Tuning a minibinder against flagellar FliJ

The target is the flagellar protein FliJ from Gammaproteobacteria: MANVKQLTIVLDMAQKKEQDALKVFSQAQQQLNQLKEQMESLVQYKQDYLAQMKPENIHQVSADKLIRLQGFLAQIDQSIFQQRDVIAKASLAVDARREAWAKAKQYADSIVFLIDKQNKEAFLKEDKHQQKMADEFAMMSHHRKRQR

The starting design is a 94-residue minibinder: MSSKNGKVLTFKEILKLADYFEKQQRKNVKIALEFAKKSGGRISKKELLDHVLEKISALNEILIYILIYQKNYKGAEKIIKRNNKFVKEVKKLA

Structure prediction before any mutation:
Amino acid sequence: MANVKQLTIVLDMAQKKEQDALKVFSQAQQQLNQLKEQMESLVQYKQDYLAQMKPENIHQVSADKLIRLQGFLAQIDQSIFQQRDVIAKASLAVDARREAWAKAKQYADSIVFLIDKQNKEAFLKEDKHQQKMADEFAMMSHHRKRQR
Amino acid sequence: MSSKNGKVLTFKEILKLADYFEKQQRKNVKIALEFAKKSGGRISKKELLDHVLEKISALNEILIYILIYQKNYKGAEKIIKRNNKFVKEVKKLA
């Protein structure tokens, strides 16, 4: 009984730490998703800009416009390269926080298992005791009838 | 505006643009390789170089279309061959 009470206090602390780790992991995942959305917007913006230069409207474009187009696309590519690096670092951070949460969850689950094991052992011990008392009563009743 | 040639790029100007685009993309290849190296393997060289190749191919497609519109099919073929050669060179770096 003292061990189960102590384990319950430990479980409460473990579950708090698991909840905090889950919150930190969820926040990191949300930040990663925002960074990915920003990159998708940059790629789409590049594609939309390139689409303006399709055959129907391009045959009279000036050299200056093409030079500016190259420069603008180069700026977009630099932003994509930098965003890719930021996303890669954020992805590593998400993985680390997921691992920390998984360890906290595993620890909390192990405390639940120990509590369940001790409760089951106590139940089986009581059940075995009750069966022993019922057997002894049956023997006493049988013995008493015979003396009659 | 009376002449359809008033703002039309000559083949010589188109070749100068192709040279300029290729020069700029060689700079971008160096930048992409530096990003991949600094990442310690977190960022794929192939992924970054594909962005460079997409850009040069799109720019060269514009030049090819202009040459086809001008019925300069031999000029268009020259730009196609230049683009294919550059793509092949860059893919070897991935």

The site is a long, mostly helical stretch of FliJ. Toward one end lie the target's Ile58 and His59, in a loop, followed by Leu66 and Ile67. Lys46, Gln70 and Asp77 occupy the middle, with Phe81 and Arg84 farther along. The binder covers this surface with its first two helices and neighboring loops.

All structures here are computational models, and all binding outcomes are predictions from them, not measurements. Each trial makes substitutions in the best design so far, called the reference, and is compared with it.

Trial 1. The substitution is Asn83→Lys, in the binder's third helix, where the asparagine has no steady contact with FliJ. The predicted effect is a tighter hold on the target. The lysine makes no steady contact either, and binder Leu17 slips off target Leu66, so the contacts do not explain the gain. Lys83 is carried forward.

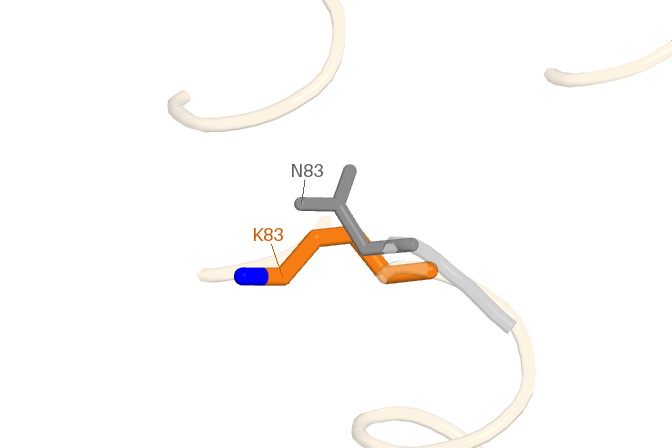
Binder Asn83→Lys, with the old side chain in gray and the new one in orange; target residues, blue in the close-ups, are too distant to appear here. Here and below, any dashes link polar atoms that lie close in one sampled model; the description keeps to bonds found in a majority of the models.

Trial 2. Tyr20→Glu replaces a ring in the binder's first helix that rests on target Ile67. Predicted binding by this variant trails that of the reference. Glutamate still reaches Ile67, and binder Leu17 and Tyr65 pick up target Leu66 and Ile58, respectively. A charged side chain is probably a poorer cover for isoleucine than an aromatic ring. Tyr20 stays.

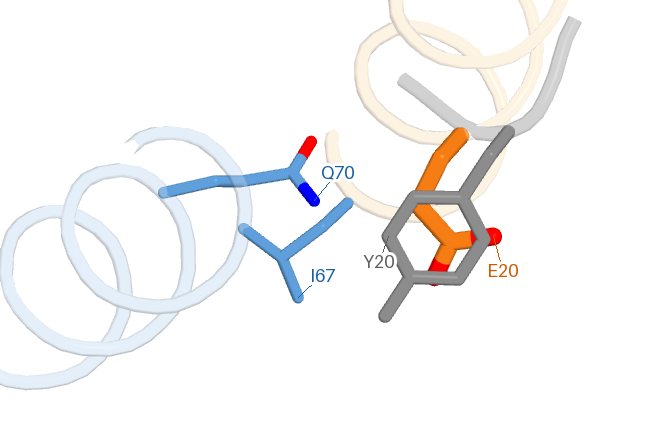
Binder Tyr20→Glu beside target Ile67 and Gln70.

Trial 3. Phe21→Trp and Glu54→Gln arrive together. In the first helix, Phe21 lies against target Leu66 and Gln70; in the second, Glu54 forms a salt bridge with target Lys46, hydrogen-bonds to Gln47 and touches Leu50. In terms of predicted binding, the pair is a large step backward. The model finds no reliable placement for the binder. Tryptophan may be too bulky, or the lost charge pair may matter, and neither substitution is kept.

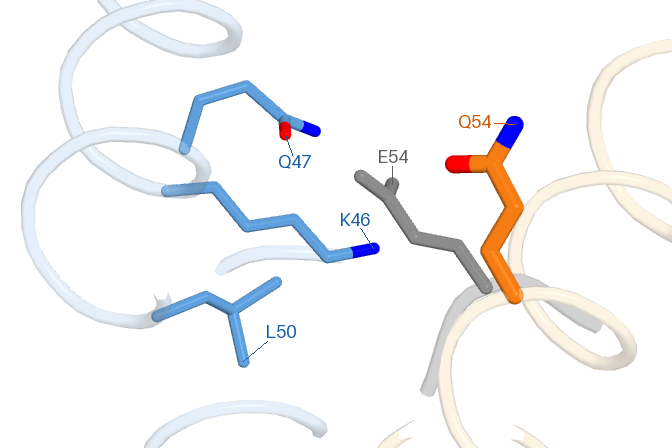
Binder Glu54→Gln near target Lys46, Gln47 and Leu50, with the variant laid onto the earlier design's pose.

Trial 4. Glu47→Gln alters a residue in the second helix that lies against target Arg84 and forms a salt bridge with it. The substitution is a large loss for predicted binding, and the binder's position on FliJ becomes uncertain. Glutamine is nearly the same size as glutamate but neutral, which suggests that the negative charge facing Arg84 is what counts. Glu47 stays.

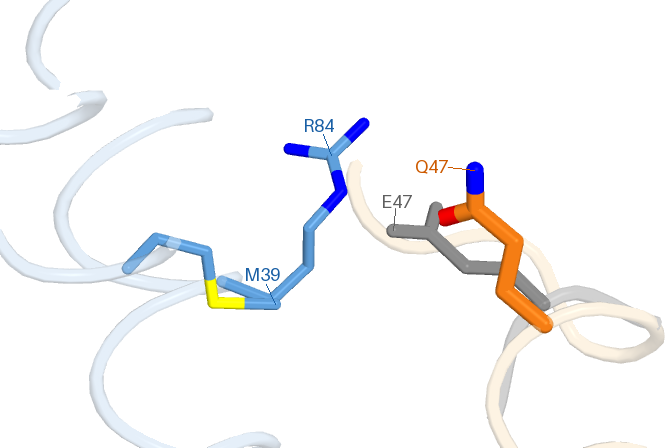
Binder Glu47→Gln near target Met39 and Arg84, with the variant superimposed on the earlier design's pose.

Trial 5. Asn28→Phe, in the first helix, comes with Ile66→Trp, in the second. Asn28 only grazes target Gln70 and Ala74, while Ile66 sits against target Ile58. The variant's modeled grip tightens. Phe28 spreads across target Ala74, Asp77, Gln78 and Phe81, and Trp66 reaches Val61 and Leu66 as well as Ile58. Both rings plausibly bury more surface, though their shares cannot be separated. Both enter the reference.

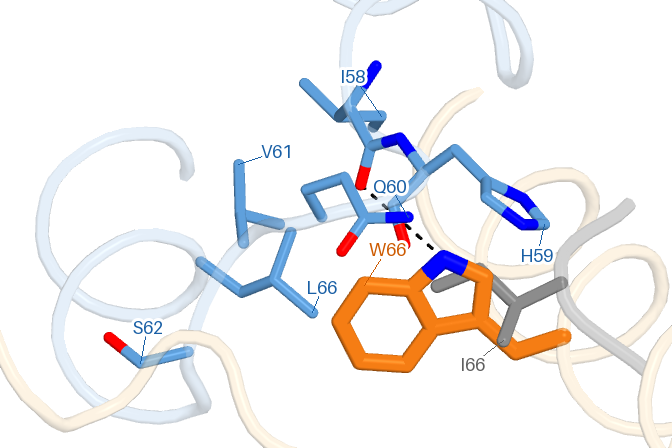
Binder Ile66→Trp among target Ile58, His59, Gln60, Val61, Ser62 and Leu66.

Trial 6. The changes are Leu48→Pro, Glu54→Arg and Tyr65→Leu, all in the second helix. Leu48 contacts target Phe81 and Arg84, Glu54 pairs with Lys46 and touches Leu50, and Tyr65 rests on Pro55. The predicted hold is far looser, and no dependable complex emerges. Proline tends to disrupt helices, and arginine would put a positive charge opposite Lys46, so there is more than one likely cause. The reference stands.

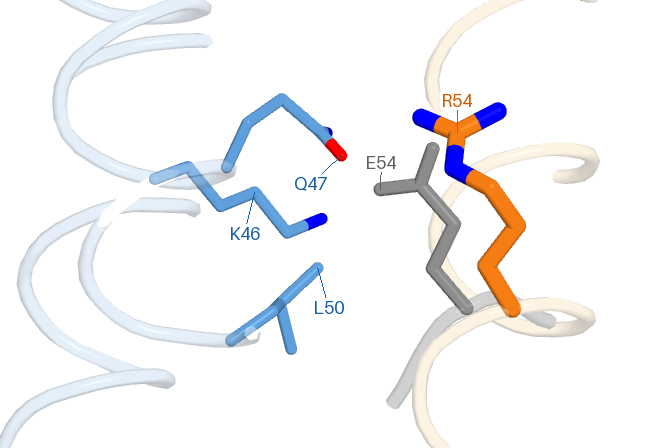
Binder Glu54→Arg near target Lys46, Gln47 and Leu50, with the variant placed on the earlier design's pose.

Trial 7. His51→Tyr, Lys55→Ser and Trp66→Ile also fall in the second helix. His51 touches target Ile80 and shares a backbone hydrogen bond with Lys46. Lys55 lies on target Leu73 and forms a salt bridge with Asp77, and Trp66 covers target Ile58, Val61 and Leu66.

Computed binding surpasses that of the reference. Tyr51 keeps the histidine's contacts and extends to target Met39 and Val43. Ser55 hydrogen-bonds to both Lys46 and Asp77, and nearby binder Val52 now meets Phe81. The restored Ile66 merely brushes its neighbors, so the gain probably comes from better nonpolar packing and hydrogen bonding around positions 51 and 55. All three substitutions are carried forward.

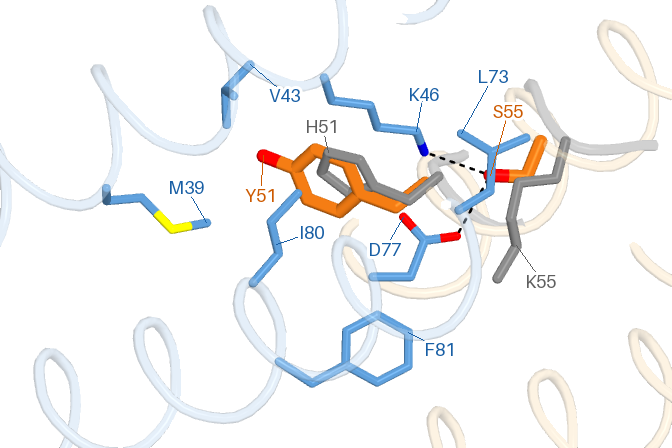
Binder His51→Tyr and Lys55→Ser with target Met39, Val43, Lys46, Leu73, Asp77, Ile80 and Phe81.

Trial 8. This variant has Lys4→Ser, Ala32→Gly and Tyr65→Glu. Lys4, in a loop, has no lasting target contact; Ala32, in the first helix, touches target Phe81; and Tyr65 lies over Glu56, Ile58 and His59. In terms of predicted binding, the set is neither a gain nor a loss. Ser4 remains out of contact and Gly32 hardly reaches Phe81, while Glu65 keeps Ile58 and forms a salt bridge with target Lys54. These shifts may cancel, or each may matter little. None is kept.

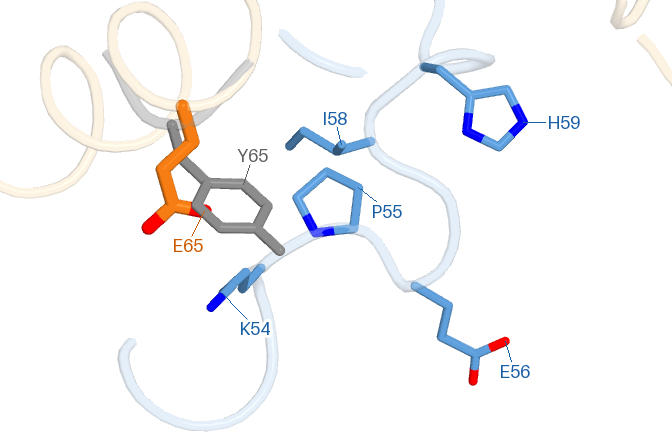
Binder Tyr65→Glu beside target Lys54, Pro55, Glu56, Ile58 and His59.

Trial 9. Lys4→Ser, away from the interface, is paired with Phe35→Tyr in the first helix, where the phenylalanine contacts target Phe81, Gln82 and Asp85. The pair is predicted to be binding-neutral. Tyr35 keeps Phe81 and Asp85 but leaves Gln82. Binder Arg42 trades its backbone hydrogen bond with target Arg84 for polar contacts with Ser91 and Asp95, to no evident benefit. The reference is unchanged.

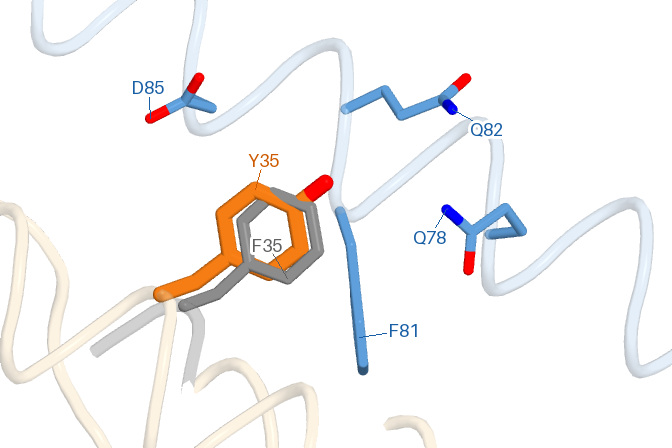
Binder Phe35→Tyr beside target Gln78, Phe81, Gln82 and Asp85.

Trial 10. The substitutions are Phe28→Gln, Ala32→Leu and Leu48→Phe. Phe28 covers target Ala74, Asp77 and Gln78, Ala32 touches Phe81, and Leu48 touches Phe81 and Arg84. The variant's modeled grip loosens. Gln28 offers only a hydrogen bond to the backbone of Ala74. Leu32 and Phe48 both meet Phe81, but binder Ile31 loses it, and binder Arg42 moves near the like charge of target Lys89. Crowding around Phe81 could be responsible, perhaps along with the missing ring at 28. All three are dropped.

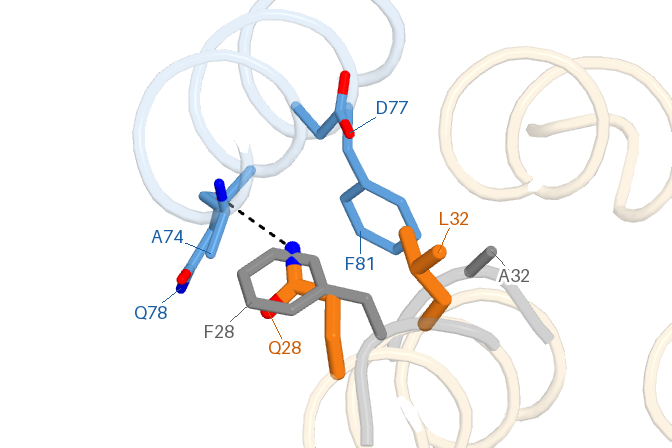
Binder Phe28→Gln and Ala32→Leu with target Ala74, Asp77, Gln78 and Phe81.

Trial 11. Leu17→Glu and Phe35→Asn make two first-helix positions polar. Leu17 rests on target Ala63, Leu66 and Ile67, and Phe35 on Phe81, Gln82 and Asp85. The predicted hold is neither tighter nor looser. Glu17 retains only Leu66, which binder Leu63 now also touches, and Asn35 scarcely reaches Phe81. Neither original side chain seems essential, despite the packing it supplies. The reference keeps both originals.

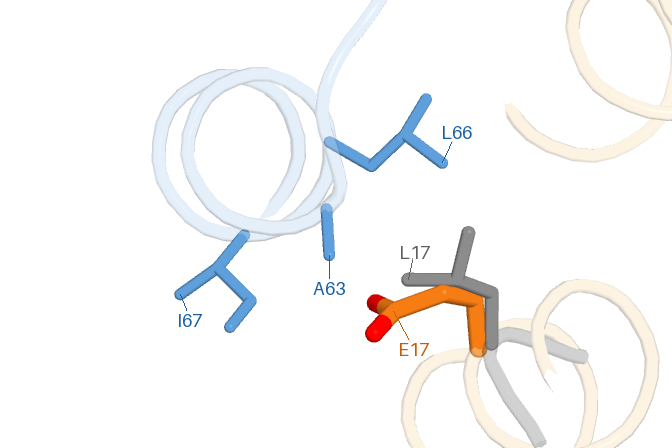
Binder Leu17→Glu beside target Ala63, Leu66 and Ile67.

Trial 12. Phe35→Tyr now appears alone, adding a hydroxyl to the ring that lies on target Phe81, Gln82 and Asp85. Predicted binding resembles that of the reference. Tyrosine again holds Phe81 and Asp85 and gives up Gln82. Its hydroxyl finds no hydrogen-bond partner on FliJ, which may be why it adds nothing. Phe35 stays.

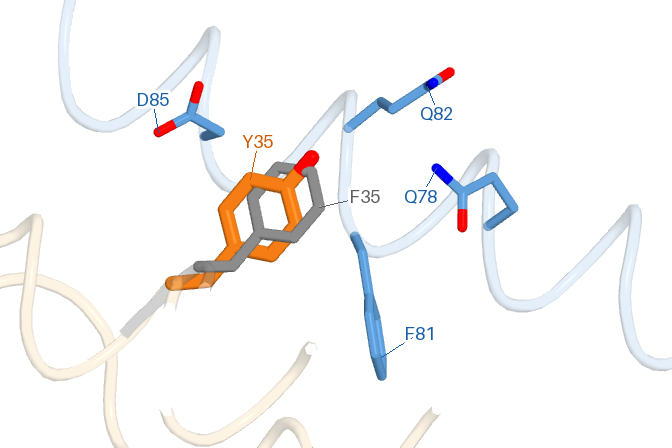
Binder Phe35→Tyr with target Gln78, Phe81, Gln82 and Asp85.

Trial 13. Tyr65→Glu, on its own, replaces the ring over target Glu56, Ile58 and His59. In terms of computed binding, it is level with the reference. Glu65 touches only Ile58, with no salt bridge this time, and binder Tyr69 takes over from Ile62 in contacting that isoleucine. This end of the interface appears able to rearrange at little cost. Tyr65 stays.

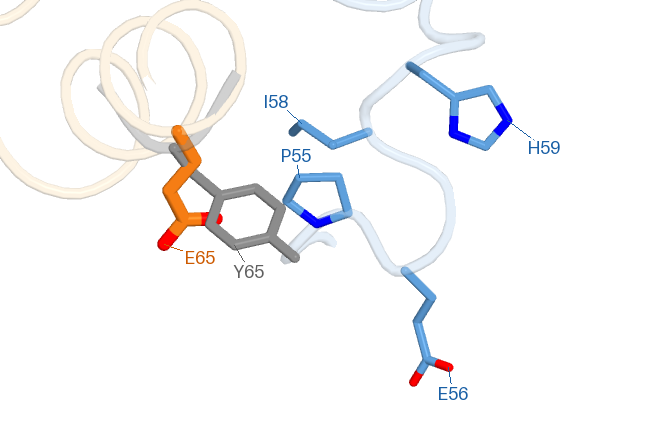
Binder Tyr65→Glu near target Pro55, Glu56, Ile58 and His59.

Trial 14. Ala32→Phe, Phe35→Tyr and Tyr51→Phe are combined. Ala32 and Phe35 both touch target Phe81, while Tyr51 lies on Met39, Val43 and Ile80 and shares a backbone hydrogen bond with Lys46. The combination is a large loss for predicted binding. Phe51 preserves the tyrosine's contacts and joins Phe32 on Phe81, while binder Ile31 and Tyr35 lose touch with it. Since Tyr35 alone is neutral, suspicion falls on the bulk at 32, although the missing hydroxyl at 51 may contribute. Nothing is carried forward.

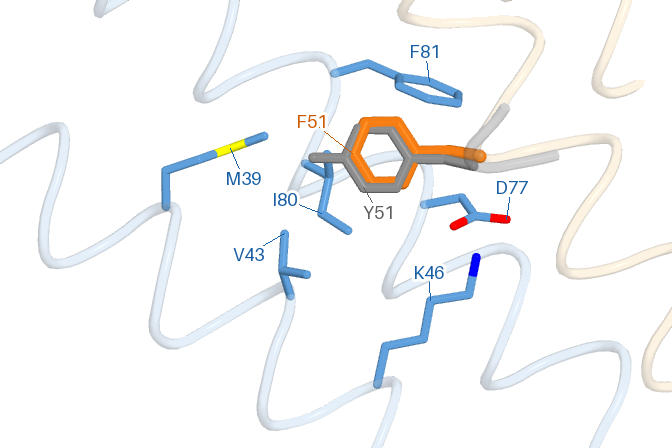
Binder Tyr51→Phe among target Met39, Val43, Lys46, Asp77, Ile80 and Phe81.

Trial 15. Tyr65→Glu is joined by Ala94→Gly. Tyr65 covers target Glu56, Ile58 and His59, whereas Ala94, at the binder's C-terminus, has no steady partner. The modeled grip neither tightens nor loosens. Gly94 stays clear of FliJ, and Glu65 forms a salt bridge with target Lys54. Glutamate here gives the same result with or without that bridge, so the pairing seems worth little. The reference stands.

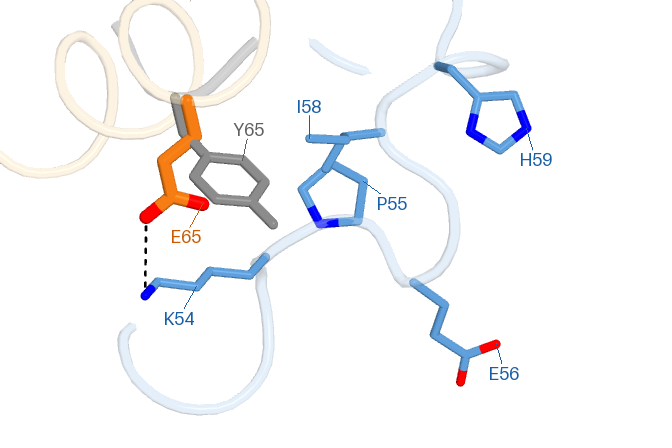
Binder Tyr65→Glu with target Lys54, Pro55, Glu56, Ile58 and His59.

Trial 16. The changes are Gln24→Lys, Ile43→Leu and Tyr69→His. In the first helix, Gln24 touches target Gln70; Ile43, in the connecting loop, lies on Arg84, Asp85 and Ala88; and in the second helix, Tyr69 meets His59. The predicted hold is looser. Lys24 and His69 keep their partners, but Leu43 misses Ala88, and binder Arg42 and Leu48 both lose contacts with Arg84. A poorer fit around that arginine is one possible cause, though no substitution is isolated. None is kept.

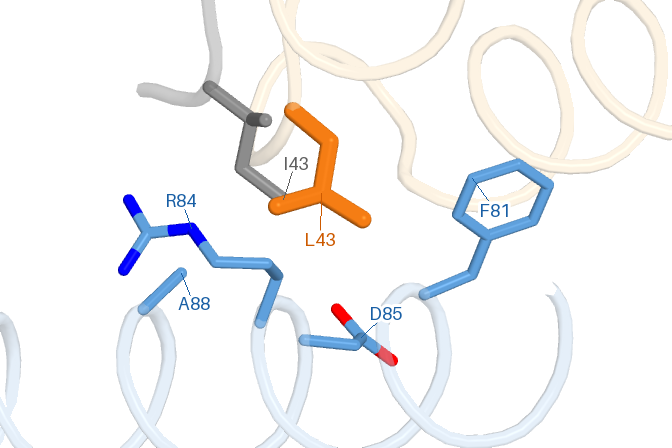
Binder Ile43→Leu beside target Phe81, Arg84, Asp85 and Ala88.

Trial 17. This variant carries Tyr20→Glu, Phe28→Asn and Ser55→Thr. Tyr20 rests on target Ile67, Phe28 covers Ala74, Asp77 and Gln78, and Ser55 links Lys46 and Asp77. Its predicted binding is similar to that of the reference. Glu20 still touches Ile67, Asn28 hydrogen-bonds to Gln78, and Thr55 keeps both hydrogen bonds while adding packing on target Leu73. Glu20 alone was a setback in an earlier reference, so the new contacts may be compensating, or that cost may depend on context. The reference is retained.

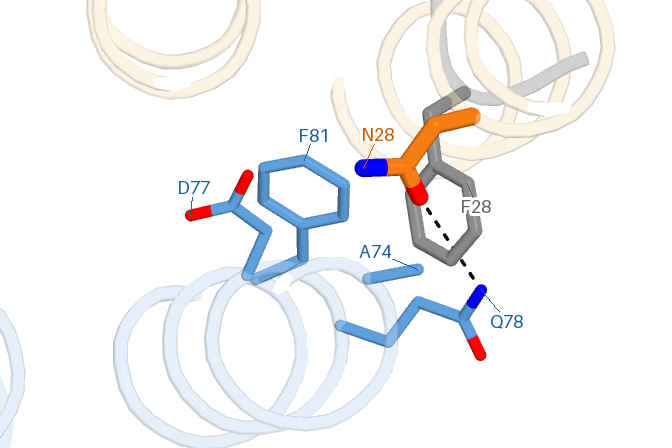
Binder Phe28→Asn beside target Ala74, Asp77, Gln78 and Phe81.

The best design overall is the one from trial 7: MSSKNGKVLTFKEILKLADYFEKQQRKFVKIALEFAKKSGGRISKKELLDYVLESISALNEILIYILIYQKNYKGAEKIIKRKNKFVKEVKKLA

It differs from the start by Asn28→Phe, His51→Tyr, Lys55→Ser and Asn83→Lys. Its predicted binding is far better than the starting design's, and its interface is modeled with confidence.

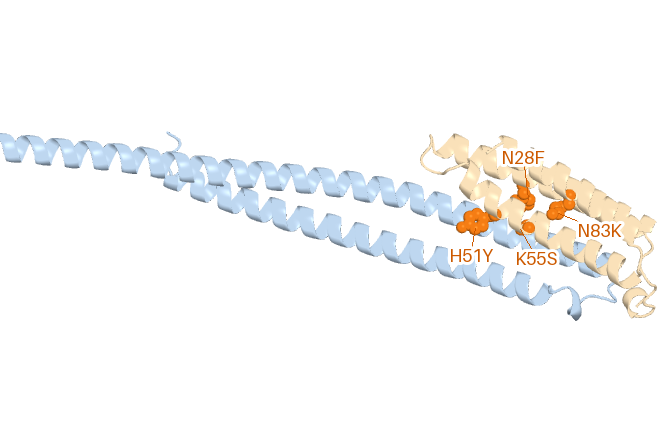
The whole final complex, with FliJ in pale blue, the binder in pale orange and the side chains that differ from the start as orange spheres.

For this target, the predictions favor an interface built around the binder's second helix. The clearest requirement is a negative charge at binder position 47, facing target Arg84. Glu54, opposite target Lys46, also looks worth keeping, though it was only ever changed alongside other residues. Tyrosine at 51 suits the nonpolar patch of target Met39, Val43 and Ile80, and a small hydroxyl side chain at 55 can link target Lys46 and Asp77.

Around target Phe81, the models favor the snug set of binder Ile31, Ala32, Leu48 and Val52, with Ile43 nearby on Arg84. Rings at binder positions 20 and 28 are reasonable choices, although a variant lacking both holds level. Lys83 helps for reasons the contacts do not reveal, and positions 17, 35 and 65 tolerate polar replacements. The predictions argue against removing or reversing the charges at 47 and 54, enlarging position 32, or putting proline in the second helix, with only the loss of charge at 47 tested by itself.